The target was an AcrR family transcriptional regulator from Amycolatopsis.

Target sequence: MPPETRKRAPAMAPDDRRRMIVRTVLPLVVEHGREVTTAQIARAAGIGEGTIFRVFRDKDELFDACVEAALDPAEALEMIGEIPGELALEKRLLEAVEALTAHLQRMGAAMAAVWKGRPRPEEARNRKSVTGDSRRESYDAMHSAVRELFVPDAARLRLPVDKAAALFLTMLFAQSRPMPGSPGAAEMIDVFLHGAVRE

Starting nanobody (numbered sequentially, not by an antibody scheme): QWQLVESGGGLVQAGGSLRLSCTASGFLSDDYILGWYRQTAGNEREWVAFIFLDIFTGYADSVKGRFTISRDNAKNTVYLQMNSLKPEDTAVYYCAAGHIGSGFRSWGQGTPVTVSS

All structures and effects on binding described here are a prediction model's plausible estimates, and none was measured.

L34F+G35R enlarged two CDR1 residues of the nanobody that had grazed target Trp115. The variant was a poorer predicted binder than the starting design, which remained the running best. The model could not place it reliably, so no contacts explain the result, although crowding near the tryptophan is conceivable.

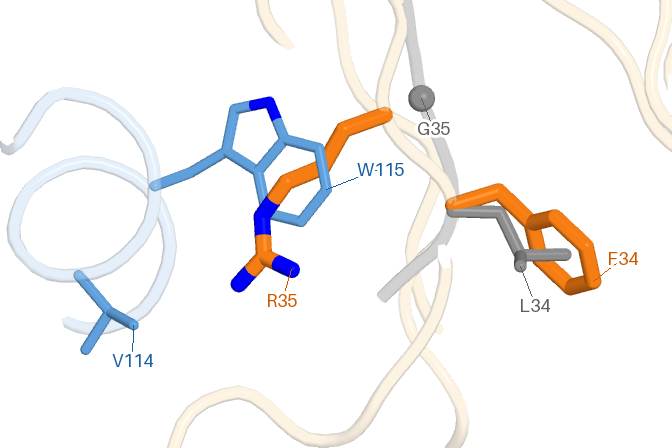
L34F+G35R laid onto the earlier pose near target Val114 and Trp115, with old side chains gray, new ones orange and target residues blue. Throughout, dashed lines are the polar contacts of just the one model drawn; only those that persist from model to model count as bonds in the text.

I33L+I100V altered two binder isoleucines that lay against target Met111, with Ile33 also contacting Trp115 and Ile100 contacting Leu71. Predicted binding was essentially unchanged, and neither substitution was kept. Both preserved aliphatic character, but the pose was too uncertain to show whether the packing survived.

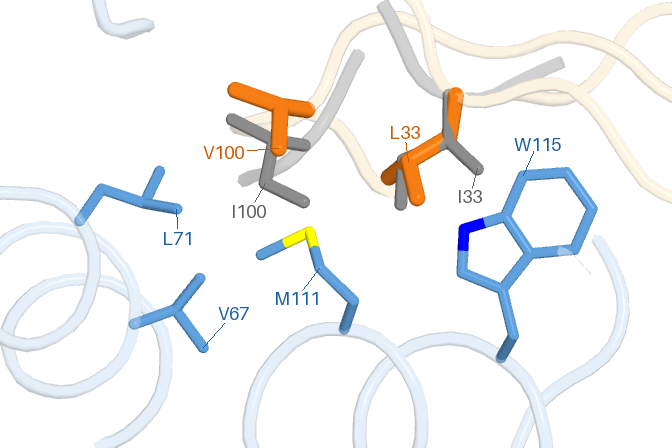
I33L+I100V with target Val67, Leu71, Met111 and Trp115.

In T57Q+H99N, the original Thr57 had brushed target Arg177, and His99 had brushed target Arg127, Ser129 and Thr131. The model judged this variant about as likely to bind, and the starting design stayed. Gln57 remained near Arg177 and Asn99 near Ser129, suggesting that these polar side chains contributed little in either form.

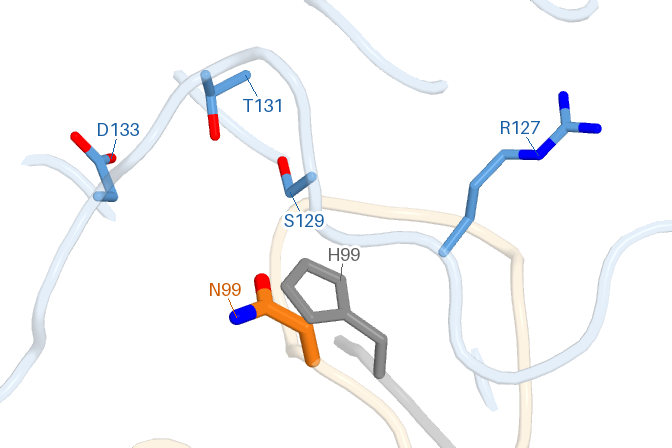
H99N with target Arg127, Ser129, Thr131 and Asp133.

S29G+F56V replaced Ser29, which had no stable contact, and Phe56 in CDR2, which rested on target helix residues Leu104, Met107, Gly108 and Met111. This was a better predicted binder and became the running best. Val56 retained only Met107, but binder Phe50 gained target Gly108, Phe52 gained Leu71, and Asp54 formed a salt bridge with Arg135. Gly29 lightly touched target Ser129 and Thr131. The smaller valine may have let CDR2 settle closer, although neither substitution was tested alone.

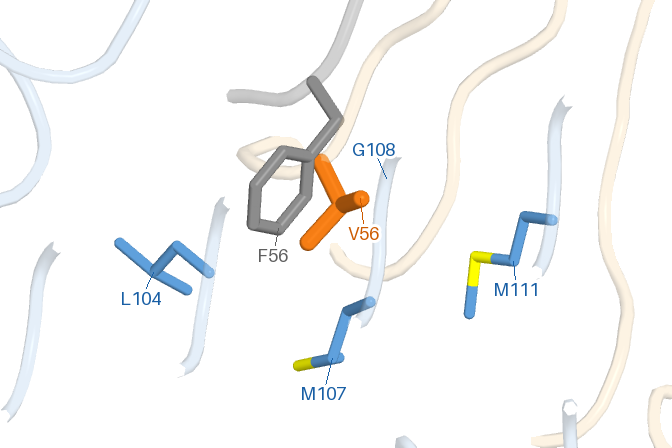
F56V with target Leu104, Met107, Gly108 and Met111.

A96V+S102H modified CDR3, where Ala96 sat against target Trp115 and Ser102 skimmed Asp64 and Arg120. The pair was expected to reduce affinity and was dropped. Val96 still met Trp115, and His102 lay against target Arg127 and hydrogen-bonded to its backbone. However, binder Gly103 lost its backbone hydrogen bond with Arg120, which may have outweighed that gain.

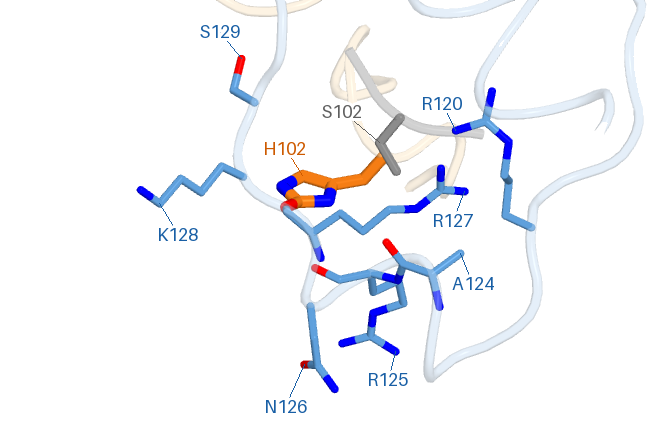
S102H with target Arg120 and the stretch from Ala124 to Ser129.

V56Y put an aromatic ring where binder Val56 contacted target Met107. By the model, the variant was far less likely to bind, and valine was retained. No dependable pose emerged. Together with the phenylalanine comparison, this suggested limited room for a large ring, perhaps compounded by placing a hydroxyl against a nonpolar surface.

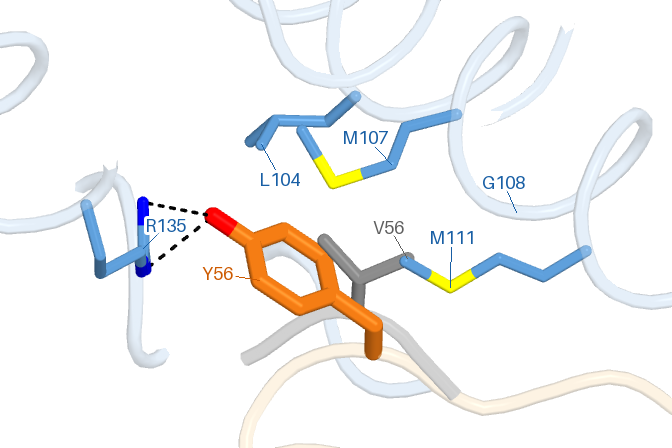
V56Y with target Leu104, Met107, Gly108, Met111 and Arg135.

F27Y+G29L changed CDR1 at Phe27, which had no persistent target contact, and Gly29, which grazed target Ser129 and Thr131. The result was a poorer predicted binder and was set aside. Without a trustworthy pose the cause was unclear, though losing glycine's flexibility could have altered the loop.

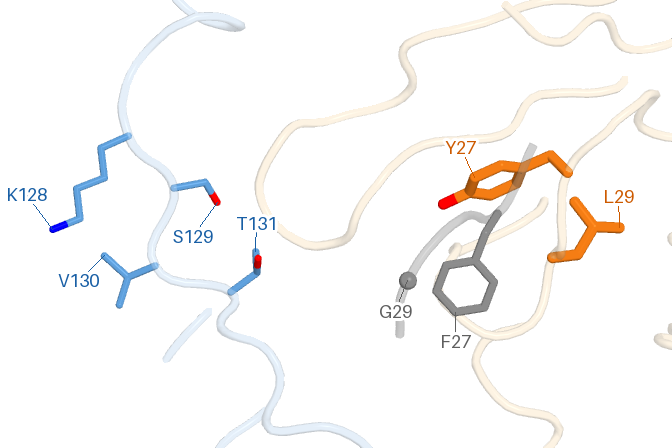
F27Y+G29L with target Lys128, Ser129, Val130 and Thr131.

Y32Q+G103Y replaced Tyr32, in light contact with target Arg127 and Ser129, and Gly103, whose backbone bonded to that of target Arg120. Affinity was expected to fall, and the running best stood. The pose shifted, Gln32 made no stable contact, and Tyr103 only skimmed the target, without the hydrogen bond. Binder Phe52 also left target Leu71. A bulky residue at 103 may have prevented the backbones from approaching.

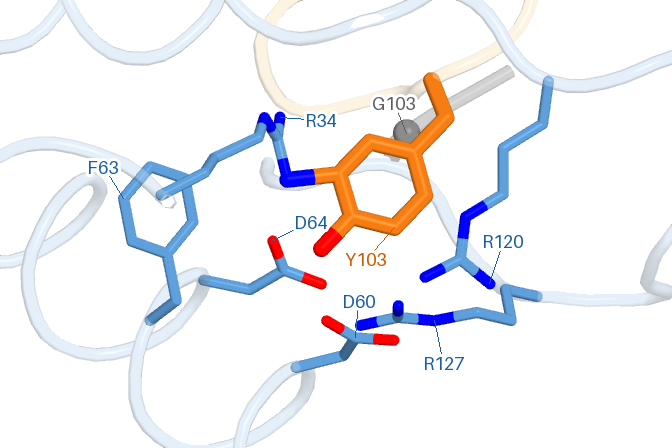
G103Y with target Arg34, Asp60, Phe63, Asp64, Arg120 and Arg127.

I33M+S102E exchanged Ile33, seated against target Met111 and Trp115, and Ser102, at the edge of target Asp64 and Arg120. The model rated the variant less likely to bind, so it was not adopted. Met33 kept both partners, Glu102 made only glancing contacts, and the binder's Gly101 backbone gained a hydrogen bond to Arg120. The pose moved, however, separating binder Trp47 from target Ala112 and breaking the bonds from binder Asp54 to Arg135 and Arg177. Those losses plausibly dominated.

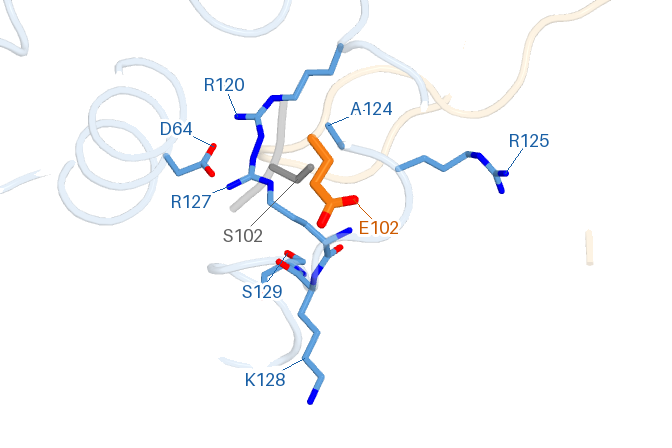
S102E with nearby target residues, including Asp64, Arg120, Arg125 and Ser129.

F104L removed a CDR3 ring that lay against target Glu122. The substitution was expected to reduce affinity and was discarded. Leu104 merely brushed target Arg127, while binder Asp54 lost its salt bridge with Arg135 and Ala96 its packing with Trp115. The effect therefore seemed to spread beyond the substituted site.

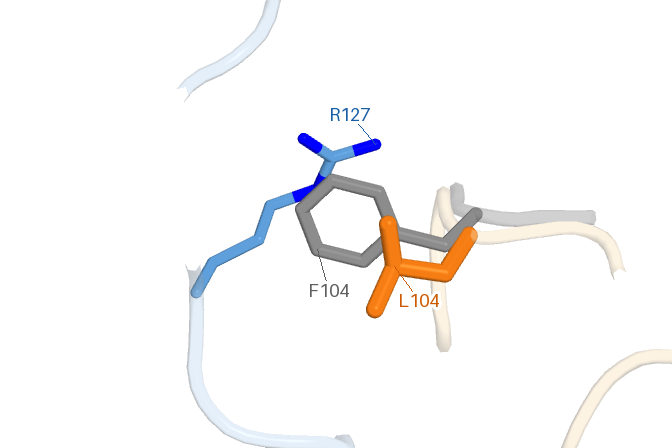
F104L near target Arg127, with the old binder laid onto the new pose.

D30G+R105F removed two binder charges: Asp30, which contacted target Arg135, and Arg105, which lay along target Trp115 and Pro119. This poorer predicted binder was not carried forward. Its placement was uncertain, leaving the cause unresolved, although an acidic residue beside Arg135 would ordinarily be favorable.

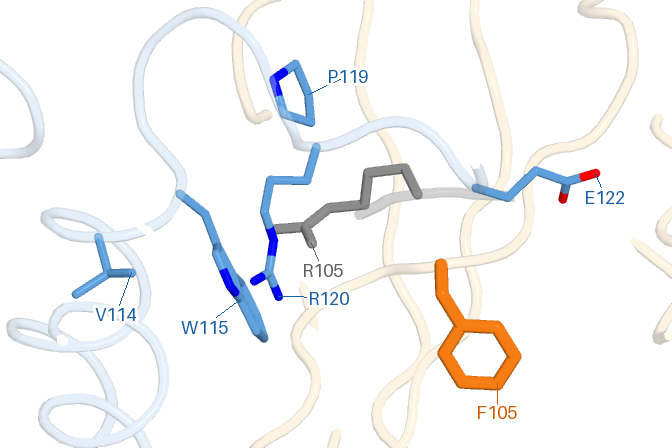
R105F with target Val114, Trp115, Pro119, Arg120 and Glu122.

T57N changed a CDR2 threonine that had no consistent target contact in the running best. Predicted affinity stayed about level, and threonine was kept. Asn57 just reached target Arg177, consistent with a peripheral position that tolerated different polar residues.

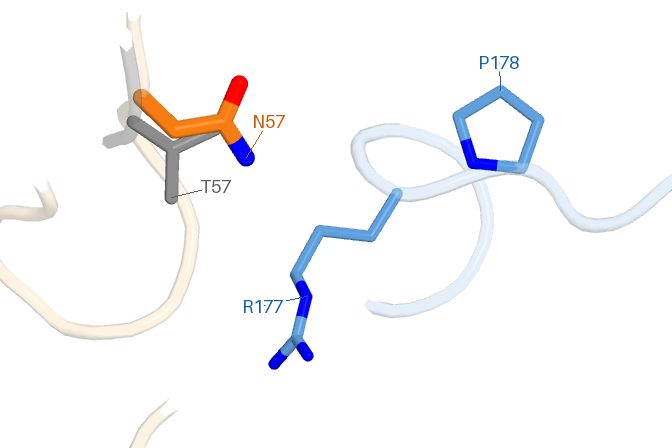
T57N with target Arg177 and Pro178.

G101Y added a large side chain in CDR3, where Gly101 had only grazed target Asp64. The variant was a far better predicted binder and became the running best. Tyr101 packed against target helix residues Asp64, Val67 and Glu68 and loop residue Val130, and its backbone hydrogen-bonded to Arg120. Binder Ala49 and Arg105 gained hydrogen bonds to target Trp115, and Val56 replaced Phe50 against target Gly108. The ring probably filled vacant space between helix and loop, more than offsetting the loss of binder Trp47's contact with Ala112 and of the Asp54 salt bridge to Arg135.

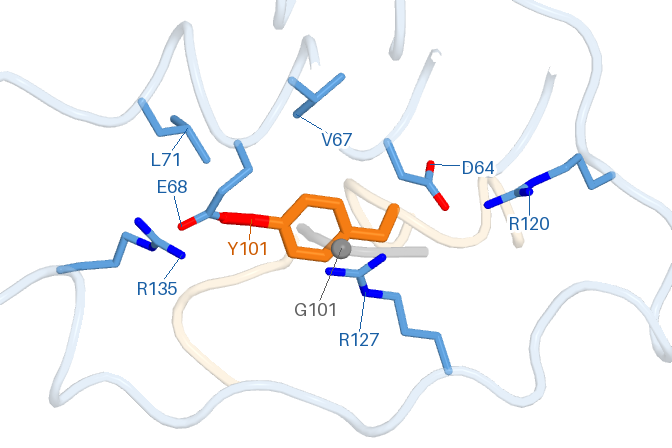
G101Y with nearby target residues, including Asp64, Val67, Glu68 and Arg120.

Y32M replaced a CDR1 tyrosine that only brushed target Ser129. Binding became less likely, by the model, and tyrosine stayed. Met32 had no lasting contact, while binder Val56 lost target Gly108 and Ile100 lost Met111. Since the Gln32 variant had also lost packing elsewhere, the tyrosine may have supported the binding loops.

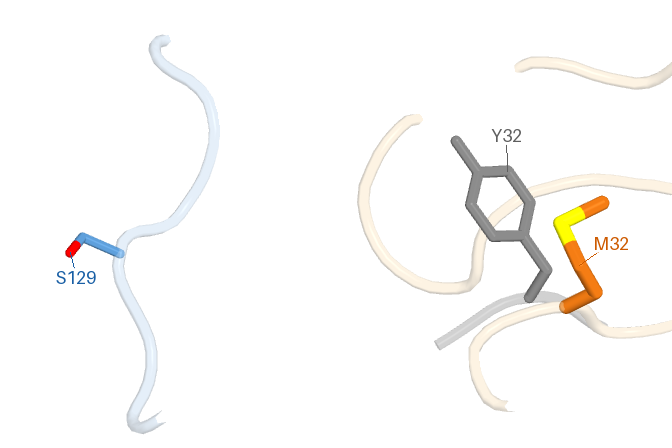
Y32M with target Ser129.

S102T+F104R altered Ser102, which by then made a backbone hydrogen bond to target Arg120, and Phe104, which no longer held a stable contact. The pair was expected to enhance affinity and gave the new running best. Thr102 bonded backbone to backbone with Arg120 and packed against it and target Asn126. Arg104 lightly touched target Pro119 and Glu123. Binder Val56 gained target Leu104, while Arg105 lost its hydrogen bond to Val114. Threonine's extra methyl group or the positive charge near Glu123 could have helped, but their effects were not separated.

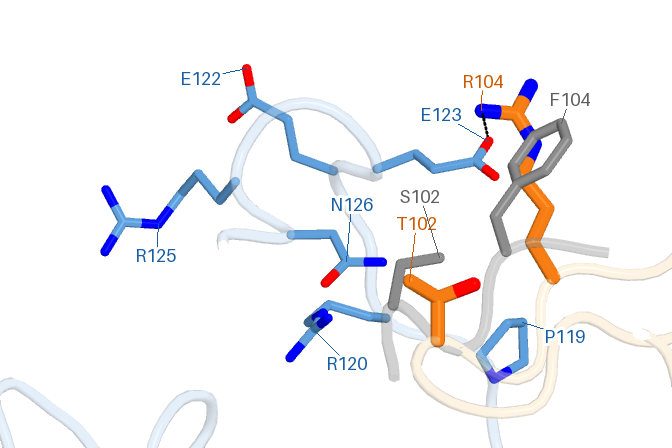
S102T+F104R with target Pro119, Arg120, Glu122, Glu123, Arg125 and Asn126.

Y101G removed the binder ring that rested on target Asp64, Val67 and Val130. The reversion was a poorer predicted binder and was rejected. Gly101 only skimmed target Arg127, supporting the inference that the tyrosine's packing mattered in this background too.

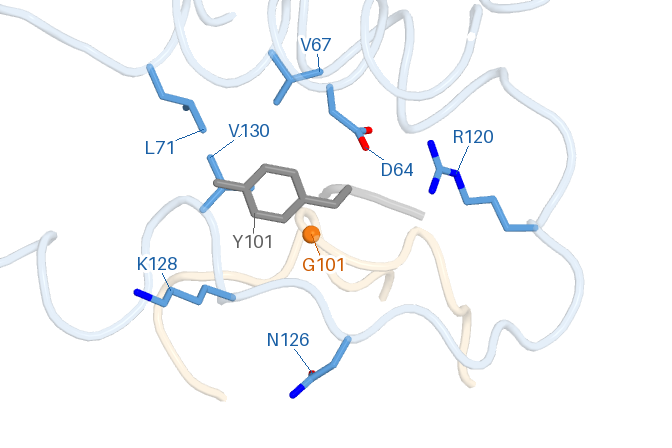
Y101G with nearby target residues, including Asp64, Val67, Arg120 and Val130.

The best design overall carried S29G+F56V+G101Y+S102T+F104R. It was a far better predicted binder than the starting nanobody, and its interface was modelled with confidence.

Final sequence: QWQLVESGGGLVQAGGSLRLSCTASGFLGDDYILGWYRQTAGNEREWVAFIFLDIVTGYADSVKGRFTISRDNAKNTVYLQMNSLKPEDTAVYYCAAGHIYTGRRSWGQGTPVTVSS

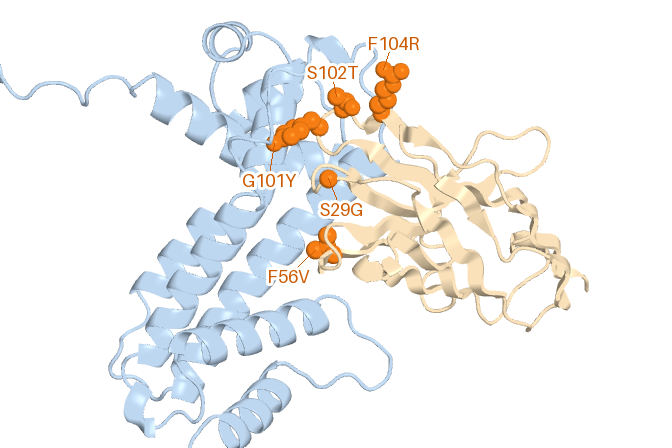
The final complex, with the target pale blue, the binder pale orange and side chains that differ from the start as orange spheres.

The predictions favored a binder that covered the target's helical surface around Met111 and Trp115 with aromatic and aliphatic side chains, here Ile33, Tyr37, Trp47, Phe50, Phe52, Ala96 and Ile100. Beside these, Ile55 and a compact Val56 suited the nonpolar patch around target Leu104. The clearest preference was for tyrosine over glycine at binder position 101, spanning target Asp64, Val67 and Val130. Polar binder residues completed the interface: Thr102 paired with the Arg120 backbone, Arg105 bonded to the backbone of Trp115 and Gly117, and Asp30 and Asp54 met Arg135 and Arg177, respectively.

On the binder, the predictions argued most strongly against tyrosine at 56, and also against methionine at 32 and leucine at 104. Less certainly, because the substitutions came in pairs, they disfavored added bulk at 29, 34, 35 and 103, histidine or glutamate at 102, and the joint removal of Asp30 and Arg105.